# Designing a minibinder against a PilZ domain-containing protein

The target is a PilZ domain-containing protein from Sphingomonadaceae.

Target sequence: MAGDVFDSRGHEHRAFTRSGVSITASVREQGGGRQQVEIVDLSQAGFRMRTASFIAPDRIIFLTLPGYNPLEARIAWHEIEYYGCEFVQRLHAAVYDDIVRRYPLFKVRN

Starting binder sequence: MVFNISLNKKKYGLSDKKIKKLEKKAKKLLKKYLGREVKVKVNIKGDNVIFSAEFGSKEDKDELYDIMIDVRRELDKLIQ

Computed backbone of the complex, before any changes:
């Protein structure tokens, strides 16, 4: 079951389904201000976001999707304006399914 | 493509020796996960130690995204 996958060796992060999404969301740095970001994909384990602003490394961030309580995450990597983020607690499968259903991928030509 | 893992030198008390250990570990992990050598460079900018992994433009970004999360997690185990 996807919700029971234990990431003991790092490979199992790839077992979580990652969906392309298009979500305008808010991110708040712990001890800092908020900014608007674009969420471009999502899995139960994490997400990738795009922002023109730099976010300091090693910061805990709080992701607020419209209609959901804040989700705690940390930054794992960045590449230009993209940040790869890992949820502190993995999403329940039902929550992940609901988010993906609510914010479906709109484009296939990329 | 260049994926960066940034760690705060002060927050984790990273010595030069520890930074070298982390660099070697990152190279080893990437070779293990991808089956080939990956260039990893270390830059220190202020309090940030930045580990940069370079990939070709034709590589699968979705796979690299997951791999770089795994690398960061393994490096975190060596900190503290």
């Amino acid at each position: 079951m996807a919700g029971d996958v234990f990431d003991s060796r790092g490979h199992e992060h790839r077992a979580f389904t990652r969906s392309g999404v298009s979500i305008t969301a808010s991110v708040r740095e712990q001890g800092g201000g908020r900014q608007q970001v674009e969420i471009v994909d999502l899995s139960q384990a994490g997400f990738r976001m795009r922002t023109a602003s730099f976010i300091a490394p090693d910061r805990i961030i709080f992701l607020t999707l419209p209609g959901y309580n804040p989700l705690e995450a940390r930054i794992a990597w960045h590449e230009i304006e993209y940040y790869g983020c890992e949820f502190v607690q993995r999403l329940h499968a039902a929550v992940y399914d609901d988010i993906v259903r609510r914010y479906p991928l709109f484009k296939v030509r990329n | 493509m260049v994926f960066n893992i940034s760690l705060n030198k002060k927050k984790y008390g990273l010595s030069d020796k520890k930074i070298k250990k982390l660099e070697k570990k990152a190279k080893k992990l990437l070779k293990k996960y991808l089956g080939r050598e990956v260039k990893v460079k270390v830059n220190i900018k202020g309090d940030n130690v930045i580990f940069s992994a370079e990939f070709g433009s034709k590589e699968d970004k979705d796979e690299l995204y997951d791999i770089m999360i795994d690398v960061r997690r393994e490096l975190d185990k060596l900190i503290q």

None of these binders has been made or tested; their structures and binding outcomes are all computed predictions.

## The middle of helix 2 and the preceding loop

Would Y65W and I69T, in the binder's helix 2, hurt its predicted grip on the target? No, they are predicted to improve it, and this design becomes the running best. W65 keeps the tyrosine's packing against target R18, F47, R48 and W77 and adds D41, but gives up a hydrogen bond to the F47 backbone. Where I69 lay against target H13, T69 hydrogen-bonds to target W77 and touches E86 in a shifted pose. A small polar group may suit this spot, though either mutation could account for the gain.

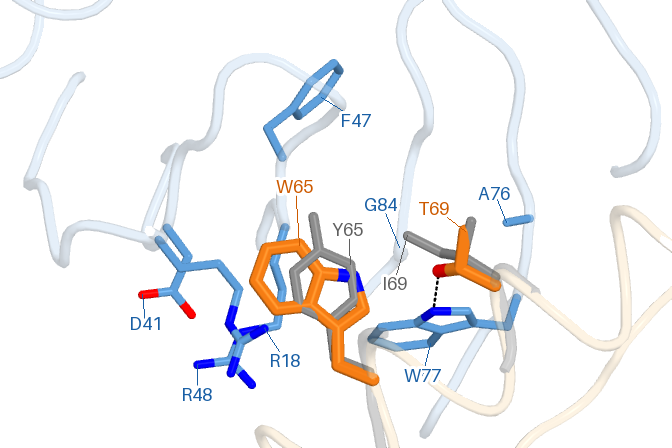
Y65W and I69T near target R18, R48 and W77, with old side chains in gray, new ones in orange and target residues in blue. Each close-up shows one of several predicted models, with close polar atoms joined by dashes; the text goes by what most predictions agree on, which may be fewer bonds.

Imagine a binder that differs from the running best only by G56P, S57E and W65F. How would its predicted affinity compare? It comes out higher, and all three mutations carry forward. Loop positions 56 and 57 make no lasting target contact before or after. F65 lets go of target R18, D41 and F47, stays against R48 and W77, and gains Y82. Its backbone and binder T69 now hydrogen-bond to target R48. The smaller ring may seat the helix better, but the loop mutations could also contribute.

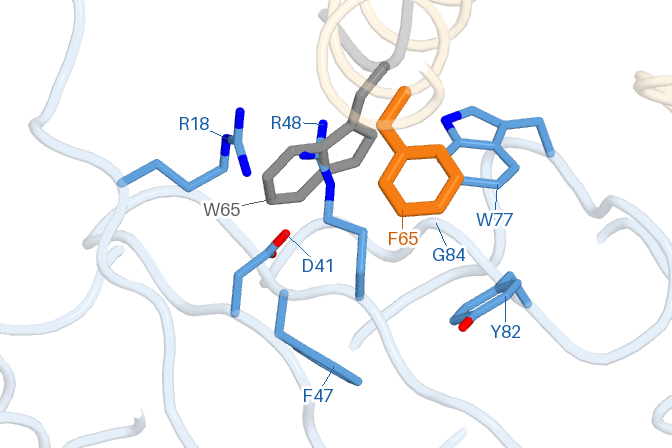
W65F among target residues including R48, W77 and Y82.

## Strand 1 and helix 2 along the target's strands

With F3Y in strand 1 and R72Q in helix 2, is modelled binding tightened or loosened? Loosened, by the look of the prediction, so neither is kept. Y3 rests against target W77 and E79 as F3 does. Q72 still touches target A76 but lacks arginine's hydrogen bonds to the I75 and A76 backbone, and the binder shifts. Losing those bonds is a plausible cost, although the added hydroxyl at position 3 may matter too.

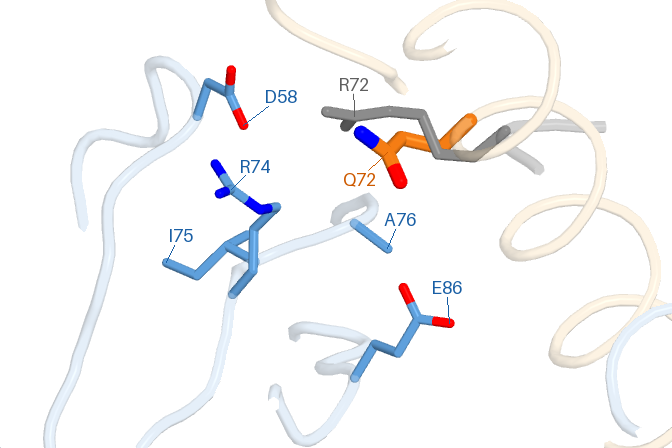
R72Q beside target R74, I75 and A76.

Relative to the running best, would N4L be expected to raise or lower binding? Neither; predicted binding is about the same, and N4 stays. Leucine loses asparagine's packing against target H78, but the backbone-to-backbone hydrogen bond with H78 remains. This strand position seems to contribute mainly through its main chain.

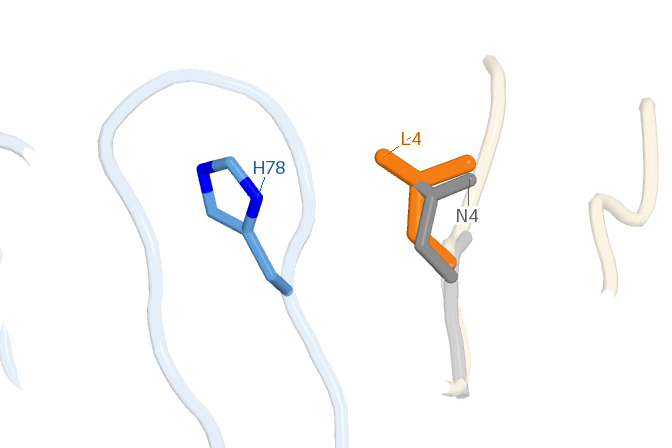
N4L beside target H78.

Would V2L, K61A and R72K hurt the binder's modelled grip? Yes, they are predicted to weaken it greatly, and the running best stands. Position 2 only grazes target H78 and E79 with either side chain. In helix 2, A61 cannot form lysine's salt bridge to target E79, while K72 touches target A76 without hydrogen-bonding to the I75 and A76 backbone. The pose also moves. Positive charge alone seems a poor substitute for arginine's branched hydrogen-bond donor, though the losses cannot be separated.

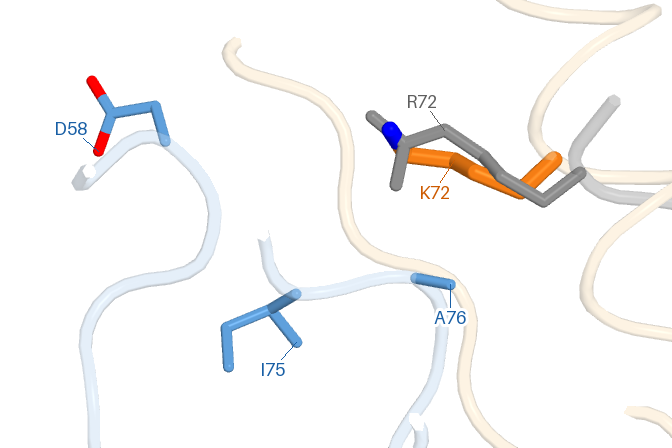
R72K near target D58, I75 and A76.

Suppose the running best carries D66K and R72Q. How would its predicted affinity compare? It is far lower, and the design is dropped. Binder D66 normally forms salt bridges with target R18 and R48, while R72 bonds to the target's backbone. This variant cannot be placed reliably, so its contacts are unknown, but a lysine facing those target arginines would probably be repelled.

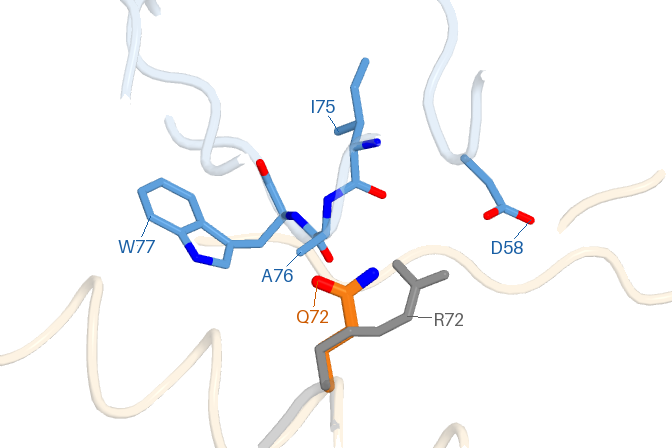
R72Q near target I75, A76 and W77, with the variant laid onto the earlier design's pose.

Does F3M tighten or loosen predicted binding? It loosens it sharply in the model, so F3 stays. Methionine keeps contact with target W77 but loses E79. Over in helix 2, binder F65 parts from target Y82, and D66 loses its salt bridge to target R48. This lone mutation shows that position 3 matters; its flat, rigid ring may help hold strand and helix together against the target.

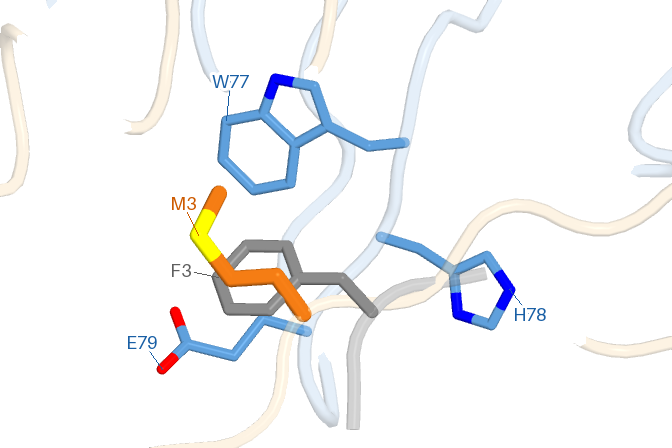
F3M beside target W77, H78 and E79.

Should D62E, in helix 2, be expected to raise or lower binding? Raise it, most likely, and this design becomes the running best. D62 sits close to target D41, which is also negative, whereas E62 has no persistent target contact. The predicted gain probably comes from relieving that repulsion, with the longer side chain letting the charge move away.

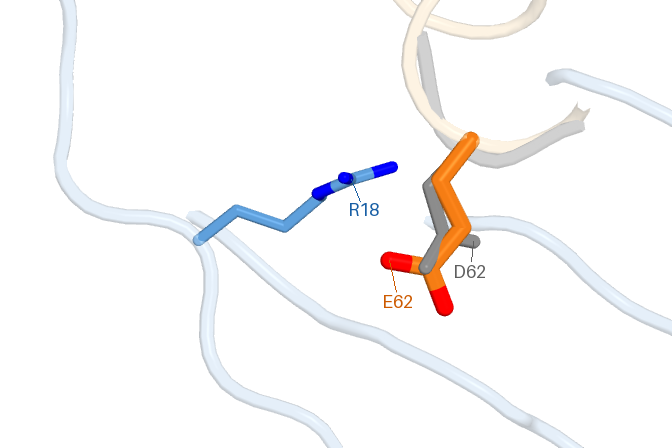
D62E with target R18 shown.

Would F3L and D76E hurt the binder's predicted hold on the target? Yes, computed binding is much weaker, and neither is kept. L3 still touches target W77 and E79, but E76, in helix 2, loses aspartate's salt bridge to target R74. The binder shifts, separating its K61 from target E79 and its F65 from target Y82. Preserving hydrophobicity and charge is apparently not enough when shape and reach change.

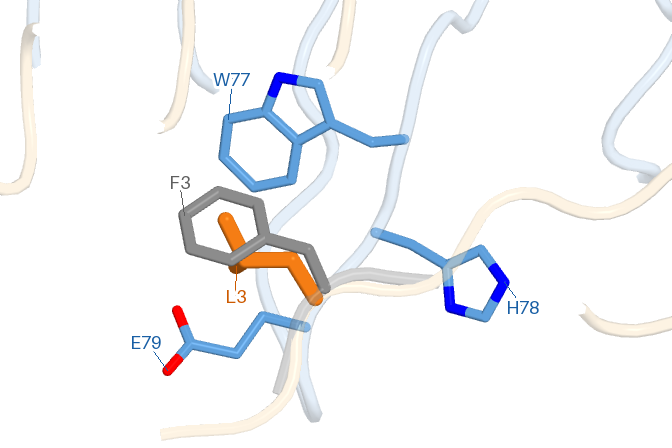
F3L beside target W77, H78 and E79, with the old binder laid onto the new pose.

## Around the target's R18, R48 and W77

Picture the running best with only N8Y and D66Q changed. How would its predicted affinity compare? It falls far below, and the running best stands. Binder N8, in strand 1, merely brushes target D58, while D66 pairs with target R18 and R48. The variant has no dependable pose to inspect. Neutral glutamine cannot make salt bridges, which is a likely cost, though the bulky tyrosine may add to it.

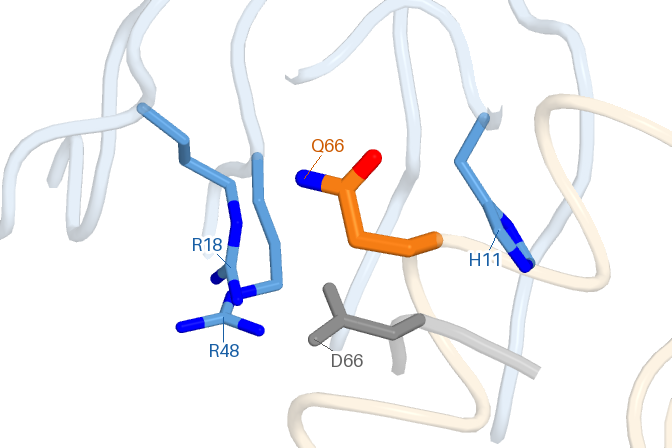
D66Q near target H11, R18 and R48.

With I5L and D66N, is modelled binding tighter or looser? Looser, the prediction suggests, so both are set aside. In strand 1, L5 settles against target W77, which I5 only skims. N66 hydrogen-bonds to target R48 in place of the salt bridges to R18 and R48. Because asparagine is nearly the same shape as aspartate, the missing charge is the likelier cause.

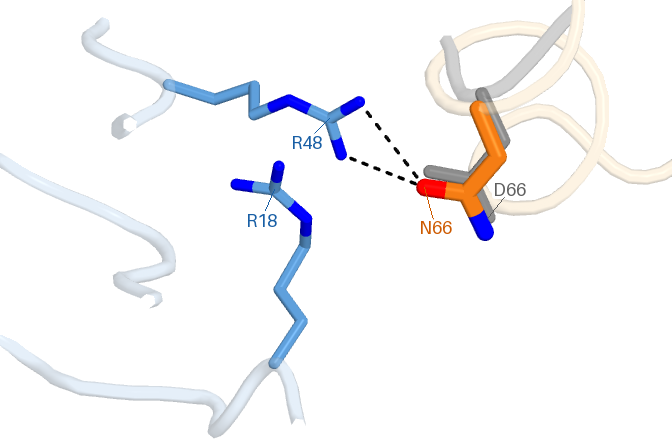
D66N facing target R18 and R48.

Relative to the running best, would F3M with D66S be expected to raise or lower binding? Lower it, by a wide predicted margin, and neither carries forward. M3 again keeps target W77 and loses E79. Short, neutral S66 finds no stable partner to replace target R18 and R48, and the pose changes. Since F3M is already very costly alone, this design says little about serine's share.

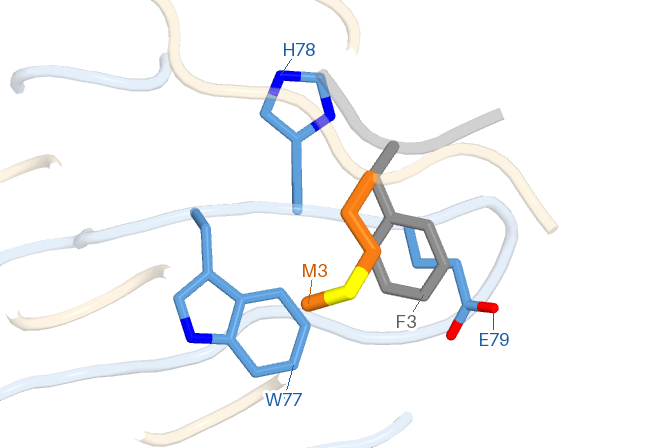
F3M next to target W77, H78 and E79.

## Helix 2 toward the target's R74, and strand 1

Would M68A, T69I and D76Y hurt the binder's computed grip? Yes, they are predicted to weaken it severely, and the design is discarded. In the running best, M68 lies against target W77, T69 hydrogen-bonds to target R48 and W77, and D76 pairs with target R74. The mutations remove bulk, a hydroxyl and a charge, respectively. Any of these could matter, and the variant's placement is too uncertain to show new contacts.

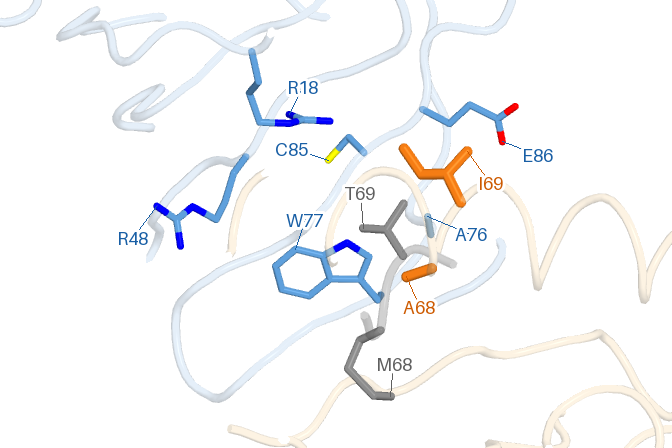
T69I and M68A near target R48, A76, W77 and E86.

Imagine a version that differs only by V2I, I5M and D76K. How would its predicted affinity compare? It is much lower, so the running best is unchanged. Binder V2 and I5 have only glancing target contacts, whereas D76 forms a salt bridge with target R74. No trustworthy pose emerges for the variant. Reversing the charge opposite R74 is one plausible cause; disturbing the binder's own strand packing is another.

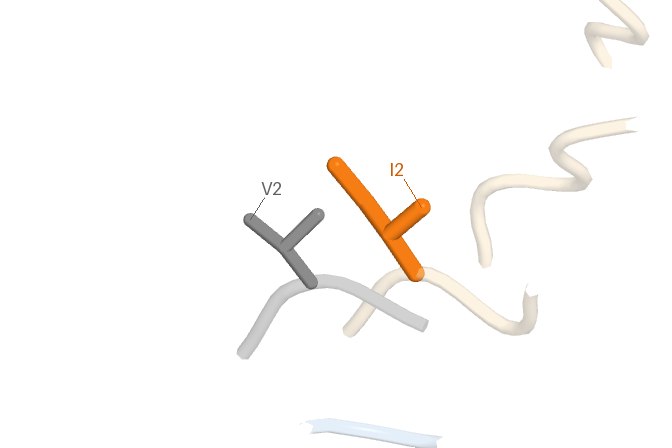
V2I in the binder, with no target residue close enough to be drawn.

## The face over the target's R48 and W77

With F65Y and D66E, is predicted binding tightened or loosened? Greatly loosened in the model, and neither is kept. Y65 stays against target R48 and W77 but loses Y82, and its side chain, instead of its backbone, hydrogen-bonds to R48. E66 pairs with target R18 but no longer R48, and binder T69 also loses its bond to R48. This cluster seems sensitive to small additions, whether the hydroxyl, the longer acid or both.

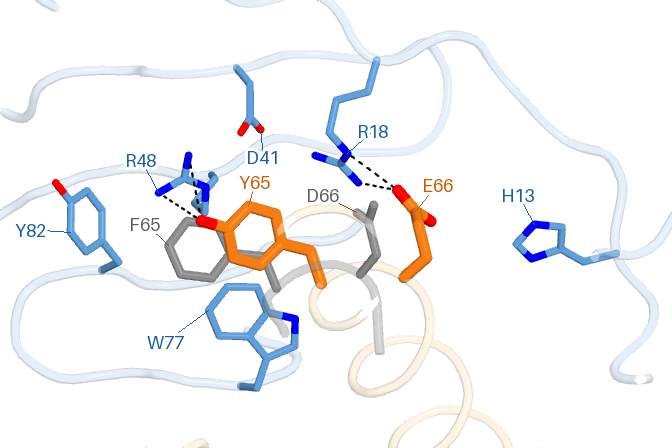
F65Y and D66E among target R18, R48, W77 and Y82.

Would F3Y, K11R and T69V be expected to raise or lower binding? Lower it substantially, the prediction says, and the running best stands. Y3 still meets target W77 and E79. Loop residue R11 turns a faint contact with target D58 into packing and a hydrogen bond to its backbone. V69 touches target A76 but lacks the hydroxyl that bonds to R48 and W77, and the binder shifts. The new loop contact apparently cannot offset the changes at positions 3 and 69.

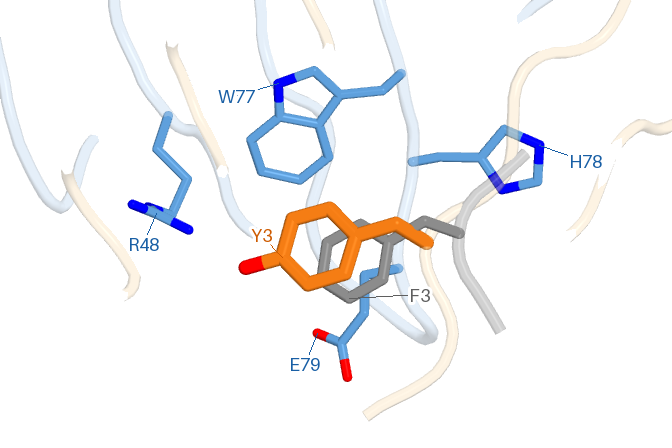
F3Y near target R48, W77, H78 and E79.

## The interface as a whole

The best design overall is the one produced by D62E. It differs from the start by G56P, S57E, D62E, Y65F and I69T, is predicted to bind far better, and has a confidently modelled interface.

Final binder sequence: MVFNISLNKKKYGLSDKKIKKLEKKAKKLLKKYLGREVKVKVNIKGDNVIFSAEFPEKEDKEELFDIMTDVRRELDKLIQ

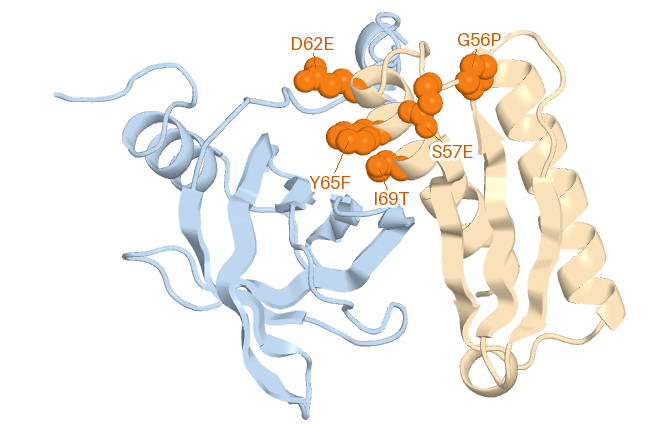
The whole final complex, with the target in pale blue, the binder in pale orange and side chains that differ from the start as orange spheres.

The predictions favor a binder that surrounds target W77 with hydrophobic side chains: phenylalanine at positions 3 and 65, and methionine at 68. Beside them, they favor a small hydroxyl-bearing residue at 69, where threonine bonds to target R48 and W77. Binder position 4 pairs with target H78 through its backbone and accepts asparagine or leucine.

Around this core, the favored design matches the target's charges. Binder D66 meets target R18 and R48, D76 meets target R74, K61 meets target E79, and R73 meets target E86. Binder R72 bonds to the backbone of target I75 and A76. At binder position 62, glutamate is preferred to aspartate, probably because it avoids target D41.

The predictions argue most directly against methionine at binder position 3. They also disfavor designs with leucine or tyrosine there, tyrosine at 65, a purely hydrophobic side chain at 69, lysine or glutamine at 72, or a replacement for aspartate at 66 or 76, even glutamate. Those cautions come from combined mutations, so each is less certain on its own.